The target is BolA-like protein 3 from Strongyloididae: MFRHLSFSLRKLSSQVVTNMEEAVNKVLKESFPKAVKITTEDVSGGCGQHFKIYVESEEFKGKSRIQQHKLVTGALKDYISQWHAVTIDTKAI

The starting nanobody, numbered sequentially rather than by an antibody scheme, is: QVQLVESGGGSVQAGGSLRLSCAASGRTSSIDIMAWFRQAPGKERENVAVILWDDGSTYYAESVKGRFTISRDNAKNTVYLQMNSLKPEDTAVYYCAALAPVSIGPNSDIYVPYWGQGTQVTVSS

Predicted complex (target, then binder):
Amino acid sequence: MFRHLSFSLRKLSSQVVTNMEEAVNKVLKESFPKAVKITTEDVSGGCGQHFKIYVESEEFKGKSRIQQHKLVTGALKDYISQWHAVTIDTKAI
Amino acid sequence: QVQLVESGGGSVQAGGSLRLSCAASGRTSSIDIMAWFRQAPGKERENVAVILWDDGSTYYAESVKGRFTISRDNAKNTVYLQMNSLKPEDTAVYYCAALAPVSIGPNSDIYVPYWGQGTQVTVSS
Repeated sequence: MFRHLSFSLRKLSSQVVTNMEEAVNKVLKESFPKAVKITTEDVSGGCGQHFKIYVESEEFKGKSRIQQHKLVTGALKDYISQWHAVTIDTKAI
Repeated sequence: QVQLVESGGGSVQAGGSLRLSCAASGRTSSIDIMAWFRQAPGKERENVAVILWDDGSTYYAESVKGRFTISRDNAKNTVYLQMNSLKPEDTAVYYCAALAPVSIGPNSDIYVPYWGQGTQVTVSS
């Protein structure tokens, strides 16, 4: 009984993480429509505690690293509001 | 690092008001976002309000819109939560949180959350 419940909870946790990756990518595509590359990856082994985000976009042109990252964190306020660690990497083109 | 200390919690009757404070210290110039969370007994911690440090934009959970206001005092590195029209459902431990970066490359930062110890808010009917 408990082993099956534990399996089910772990599987649901992985699916929730996958859905968060998809939802985050959707928000980023909406916020950065000129981005040529957007990736969101759970780097915590499927636990949902640390996401790595990469955004490569024209919208970063002429902006400092701090300004670029603030655009990303502002767009992700709902996911950062869960307040697990997030790695942000940006590139202007 | 960033340290956060909450204060202002207490007991109040339904319909009443409380104002929470969160004083930040340490490397406060790097703070990007601050927020209030709450956790009622037996429930998961949930976001209540968010303030973007740079431009002061605010966002609220639907359950508190129109009743709660997040604000800041940059001179004191302090964030406030004004809670009006309190309901028994607002009973929880309230936590202040801050998001701040640590540089790990030329265009790469890890944004790390910092949490306060929490302050109890109890609303009786």

All structures and binding effects described here are computed, not measured.

Is the binder's Pro106Gly substitution positive, negative or null for affinity? Negative, by prediction. The backbone of this CDR3 proline hydrogen-bonds to target Arg65, while the glycine variant cannot be placed reliably. Proline's rigidity may help shape the loop. The starting design remains the parent, the best so far and the base for the next trial.

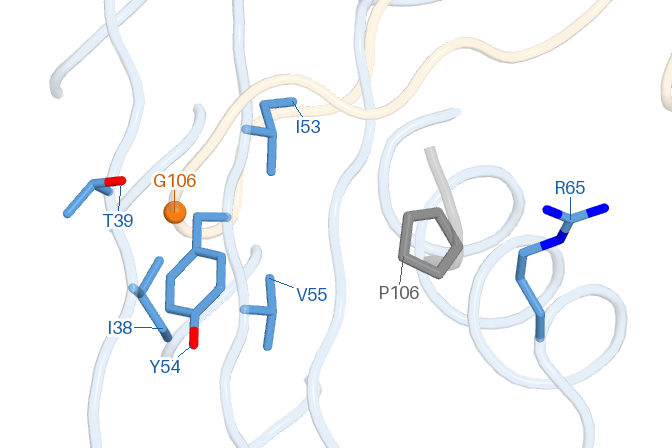
Pro106Gly overlaid on the parent's pose, with the old side chain gray, the new residue orange and target residues, including Tyr54 and Arg65, blue. Here and below, any dashes link polar atoms that lie close in one sampled model; the discussion ignores those that don't recur across predictions.

In which direction does Ser108Lys shift affinity? Predicted affinity drops, and the parent stays. Ser108 in CDR3 rests against target Asp89. Lysine might seem a natural partner for that acid, but no dependable binding arrangement emerges, so contacts cannot explain the loss.

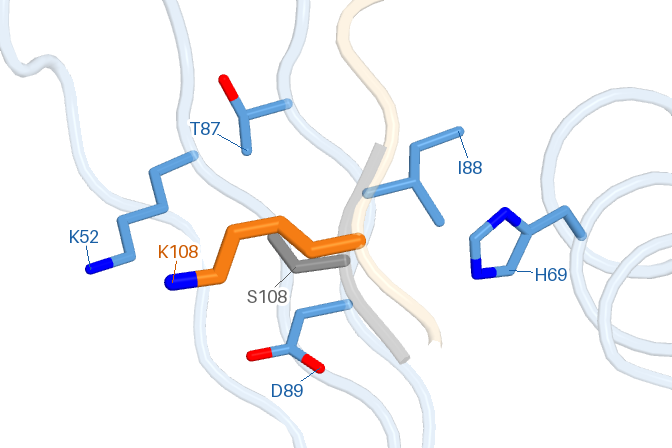
Ser108Lys near target Thr87, Ile88 and Asp89.

What does Ile110Thr do to the strength of the complex? It greatly strengthens the modelled complex, making a new parent. Isoleucine in CDR3 packs against target His50 and Ala85, whereas threonine hydrogen-bonds to target Thr87. Binder Val112 and Trp115 also gain contact with target Ala85 and Ser81, respectively. Threonine probably suits this target strand because it keeps a branched shape while adding a hydroxyl.

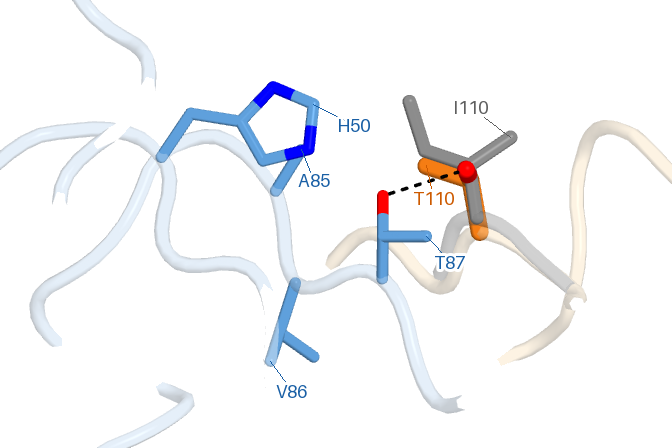
Ile110Thr with target His50, Ala85, Val86 and Thr87.

Is Val50Glu likely to gain or lose affinity? It is predicted to lose a great deal, and is dropped. Val50 in CDR2 lies against target Lys77. With glutamate the binder docks differently, and the new residue hydrogen-bonds to target Ser64 and the backbone of Arg65 and Ile66. The original arrangement may not accommodate a charge here.

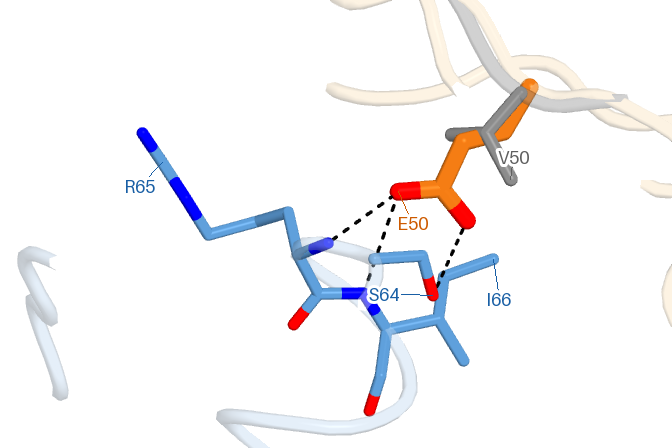
Val50Glu with target Ser64, Arg65 and Ile66, the parent overlaid on the new pose.

Should Asp109Thr with Tyr111Gln be considered a downgrade from the parent? Yes, a large predicted downgrade, so neither is kept. Both CDR3 positions retain their backbone bonds to the target strand. However, threonine loses aspartate's salt bridge to target Arg65, and glutamine loses tyrosine's packing against target His69, Thr73 and Ile88. Either loss could be responsible.

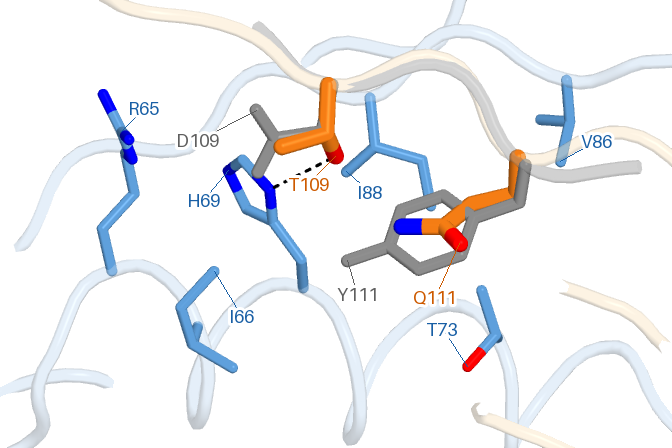
Asp109Thr and Tyr111Gln among target Arg65, His69, Thr73, Val86 and Ile88.

Will the variant with Ile31Leu and Asp55Ser bind worse? No, it is expected to bind better, and becomes the parent. Ile31 in CDR1 only grazes target Lys70, while Leu31 hydrogen-bonds to it through the binder's backbone. Position 55 in CDR2 has no lasting target contact before or after. The loops may settle differently, but neither substitution can be credited alone.

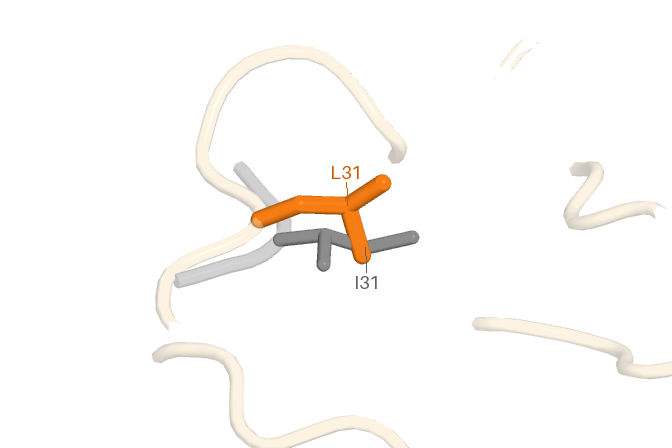
Ile31Leu, with no target residue near enough to draw.

Are Val112Lys and Pro113Trp together positive, negative or null for affinity? Positive, as computed, and both CDR3 substitutions carry forward. Position 112 touches target Ala85 either way. Where proline merely brushes the surface, tryptophan packs against target Ile80 and Ser81 and hydrogen-bonds to the backbone of target Trp83. Binder Asn47 also reaches target Ser81, which binder Trp115 leaves. Fuller coverage of this patch may help, though the lysine could contribute too.

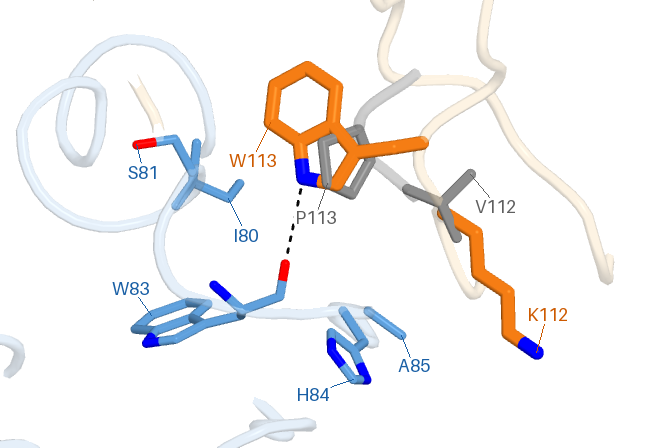
Val112Lys and Pro113Trp beside target Ile80, Ser81, Trp83, His84 and Ala85.

Which way does Asn107Tyr move affinity? Neither way appreciably, in the prediction, so the parent stands. Both residues at this CDR3 position only skim target Arg65, Ile88 and Asp89, apparently leaving the ring little to grip.

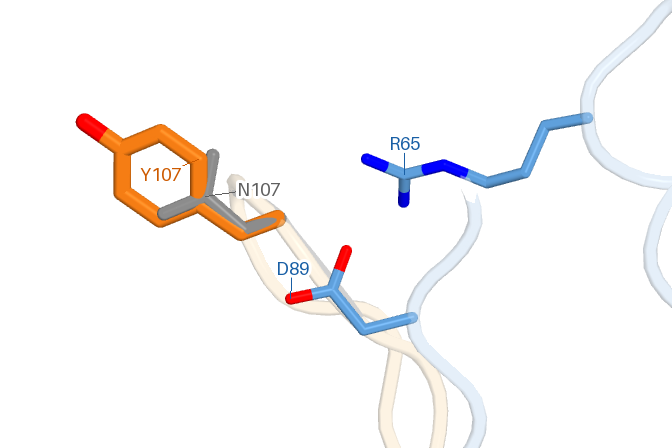
Asn107Tyr near target Arg65 and Asp89.

What do Asp109Phe and Trp113Ser do to the complex? They sharply weaken predicted binding and are discarded. Phenylalanine lies against target Ile66 and His69 but cannot form the salt bridge to Arg65. Serine bonds to the backbone of target Trp83 and His84 but gives up the packing on Ile80 and Ser81. The new contacts seem poor compensation, although each substitution's share is unknown.

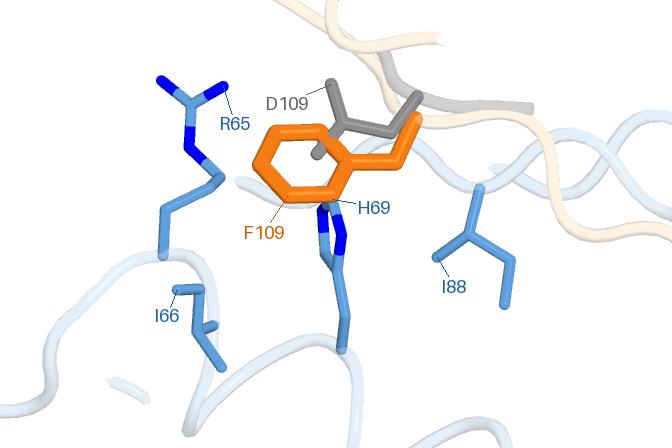
Asp109Phe with target Arg65, Ile66, His69 and Ile88.

Is Asn107Arg likely to gain or lose affinity? Likely neither, as computed affinity holds, and the parent is unchanged. In place of asparagine's glancing contacts, arginine forms a salt bridge with target Asp89 and bonds through its backbone to target Arg65. The cost of desolvating and ordering a long side chain may cancel the benefit.

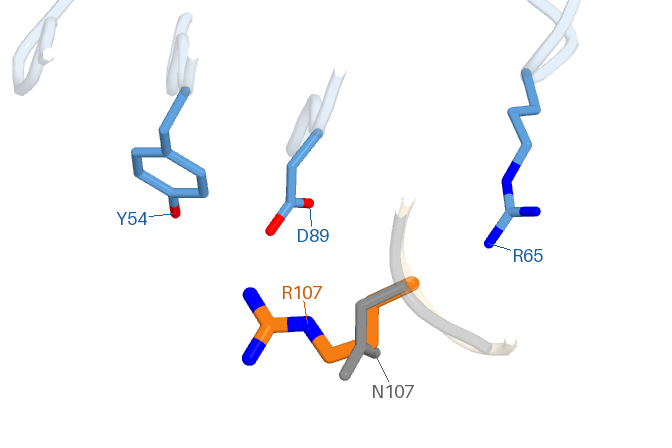
Asn107Arg with target Tyr54, Arg65 and Asp89.

Does Ser108Thr count as a downgrade? No, it is predicted to be a lateral move, and serine stays. Position 108 trades packing against target Asp89 for a bond from its backbone to target Arg65, while binder Tyr111 and Lys112 lose some packing on the target strand. These changes may roughly balance.

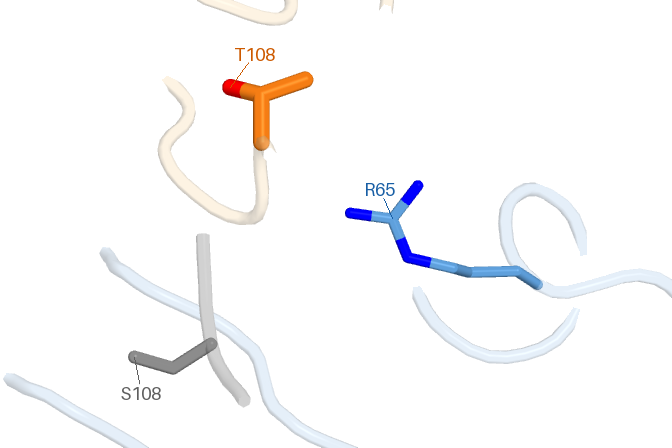
Ser108Thr near target Arg65, the parent overlaid on the new pose.

Is the Trp113Phe variant going to bind worse? No, better by prediction, and it becomes the parent. Phenylalanine keeps the packing on target Ile80 and Ser81 without the hydrogen bond to Trp83. Binder Asp54 gains packing on target Lys70 and the backbone of binder Ser108 bonds to target Arg65, while binder Asn47 and Leu52 lose contacts. The smaller ring may let the binder seat more comfortably.

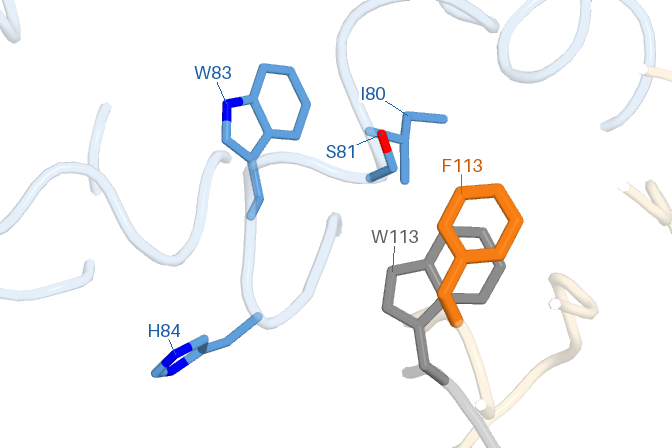
Trp113Phe beside target Ile80, Ser81, Trp83 and His84.

Does Asp109Asn with Tyr111Leu rate as positive, negative or null? Strongly negative for modelled affinity, so the parent remains. Asparagine loses the salt bridge to target Arg65, both positions lose their hydrogen bonds and packing with target His69, and the binder shifts. Backbone pairing with target Val86 and Ile88 survives, which suggests that it is not enough by itself.

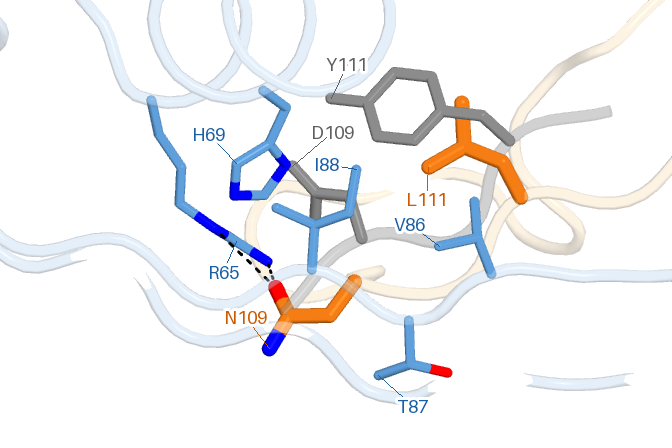
Asp109Asn and Tyr111Leu with target Arg65, His69, Val86 and Ile88.

In which direction does Asp109Glu shift affinity? Downward, according to the computation, and aspartate is retained. Glutamate has the same charge and still rests on target His69, yet loses both the hydrogen bond to it and the salt bridge to target Arg65. The extra methylene probably puts the carboxylate out of position.

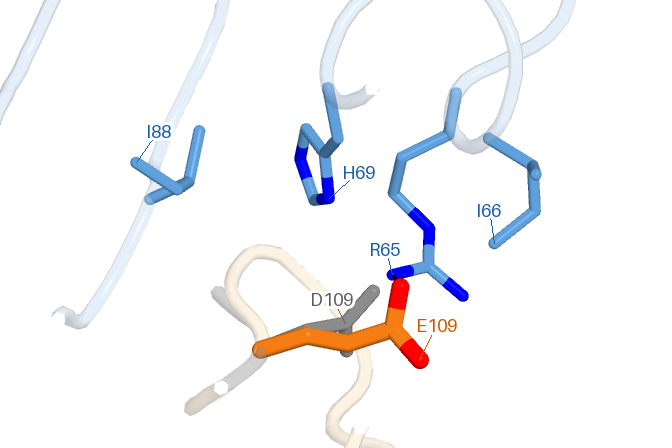
Asp109Glu among target Arg65, Ile66, His69 and Ile88.

What does Asn107Tyr do now that the parent carries Phe113? Nothing notable to predicted binding, and it is not adopted. Asparagine has only faint contact with target Arg65, Ile88 and Asp89, and tyrosine just brushes Arg65 and Asp89.

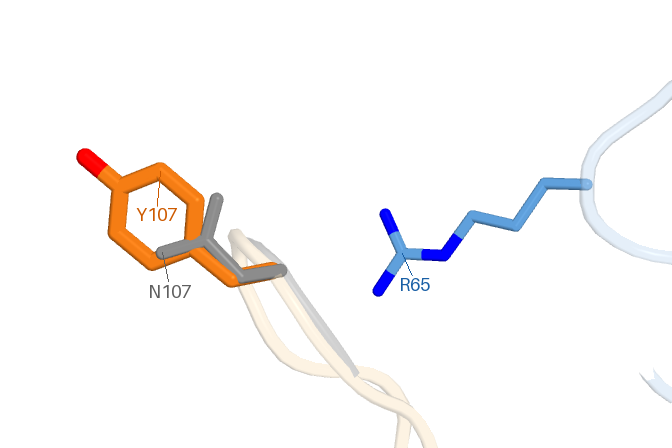
Asn107Tyr beside target Arg65.

Should Tyr59Lys gain or lose affinity? It is expected to lose, so tyrosine stays. This CDR2 ring lies against target Lys77, whereas the new lysine contacts target Asp78 instead, and several contacts elsewhere rearrange. Losing the ring's packing and bringing like charges close could both contribute.

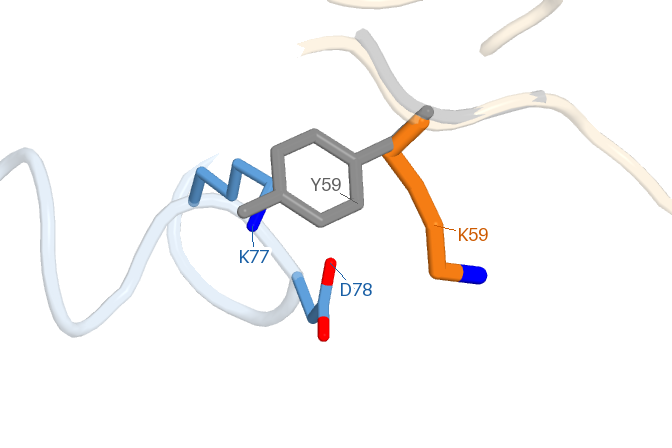
Tyr59Lys with target Lys77 and Asp78, the parent overlaid on the new pose.

Is Tyr59Trp with Tyr111Leu a downgrade from the parent? Yes, a severe one by prediction, and the pair is set aside. Tryptophan keeps contact with target Lys77 and adds Asp78. Leucine packs against target Val86 but loses tyrosine's hydrogen bond to target His69 and its packing on His69 and Ile88. That makes position 111 the likelier cause, though this trial does not isolate it.

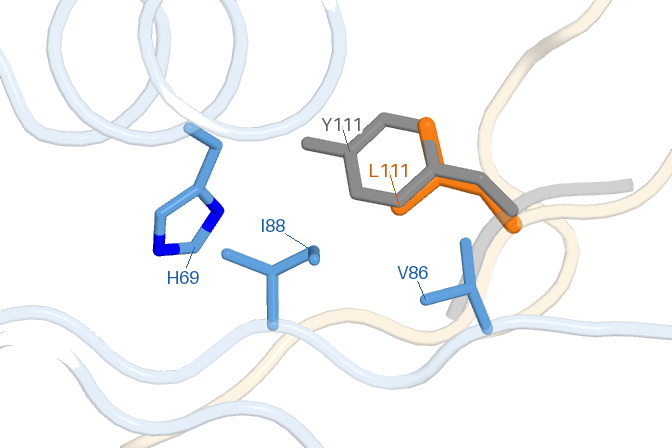
Tyr111Leu with target His69, Val86 and Ile88.

Will the variant with Ile33Trp and Asp109Ala bind worse? Yes, far worse as modelled, so the parent is kept. In CDR1, isoleucine hardly reaches the target, while tryptophan bonds to the backbone of target Thr73 and packs against Lys77 and Ile80. Alanine keeps only the backbone pairing with target Ile88, and binder Asp32 and Asp54 lose their packing on target Lys70. Losing aspartate's hold on target Arg65 and His69 plausibly outweighs anything tryptophan adds.

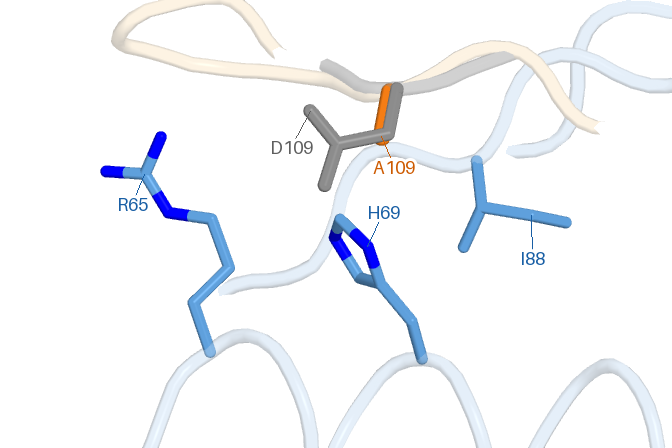
Asp109Ala with target Arg65, His69 and Ile88.

Which design comes out best? The one carrying Ile31Leu, Asp55Ser, Ile110Thr, Val112Lys and Pro113Phe, predicted to bind far better than the start: QVQLVESGGGSVQAGGSLRLSCAASGRTSSLDIMAWFRQAPGKERENVAVILWDSGSTYYAESVKGRFTISRDNAKNTVYLQMNSLKPEDTAVYYCAALAPVSIGPNSDTYKFYWGQGTQVTVSS

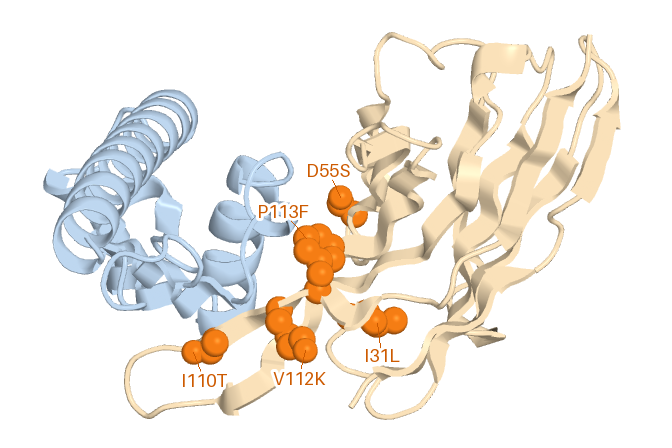
The final complex, with the target pale blue, the binder pale orange and side chains that differ from the start as orange spheres.

What does this target want from a binder? The predictions favor a CDR3 that pairs its backbone with target Val86 and Ile88 and supports that pairing with well-fitted side chains. These are aspartate at binder position 109 for target Arg65 and His69, threonine at 110 for target Thr87, and an aromatic ring at 113, preferably phenylalanine, for target Ile80 and Ser81. Binder Tyr111, against target His69 and Ile88, also appears important, although it is never changed alone. Around this core, binder Asp32 and Asp54 meet target Lys70, and binder Tyr59 rests on target Lys77.

On the binder, the predictions disfavor glycine at 106, lysine at 59 or 108, glutamate at 50, and replacing Asp109, even with glutamate. Tyrosine or arginine at 107 brings no predicted gain, and in these trials added contacts elsewhere never make up for losing the salt bridge to target Arg65.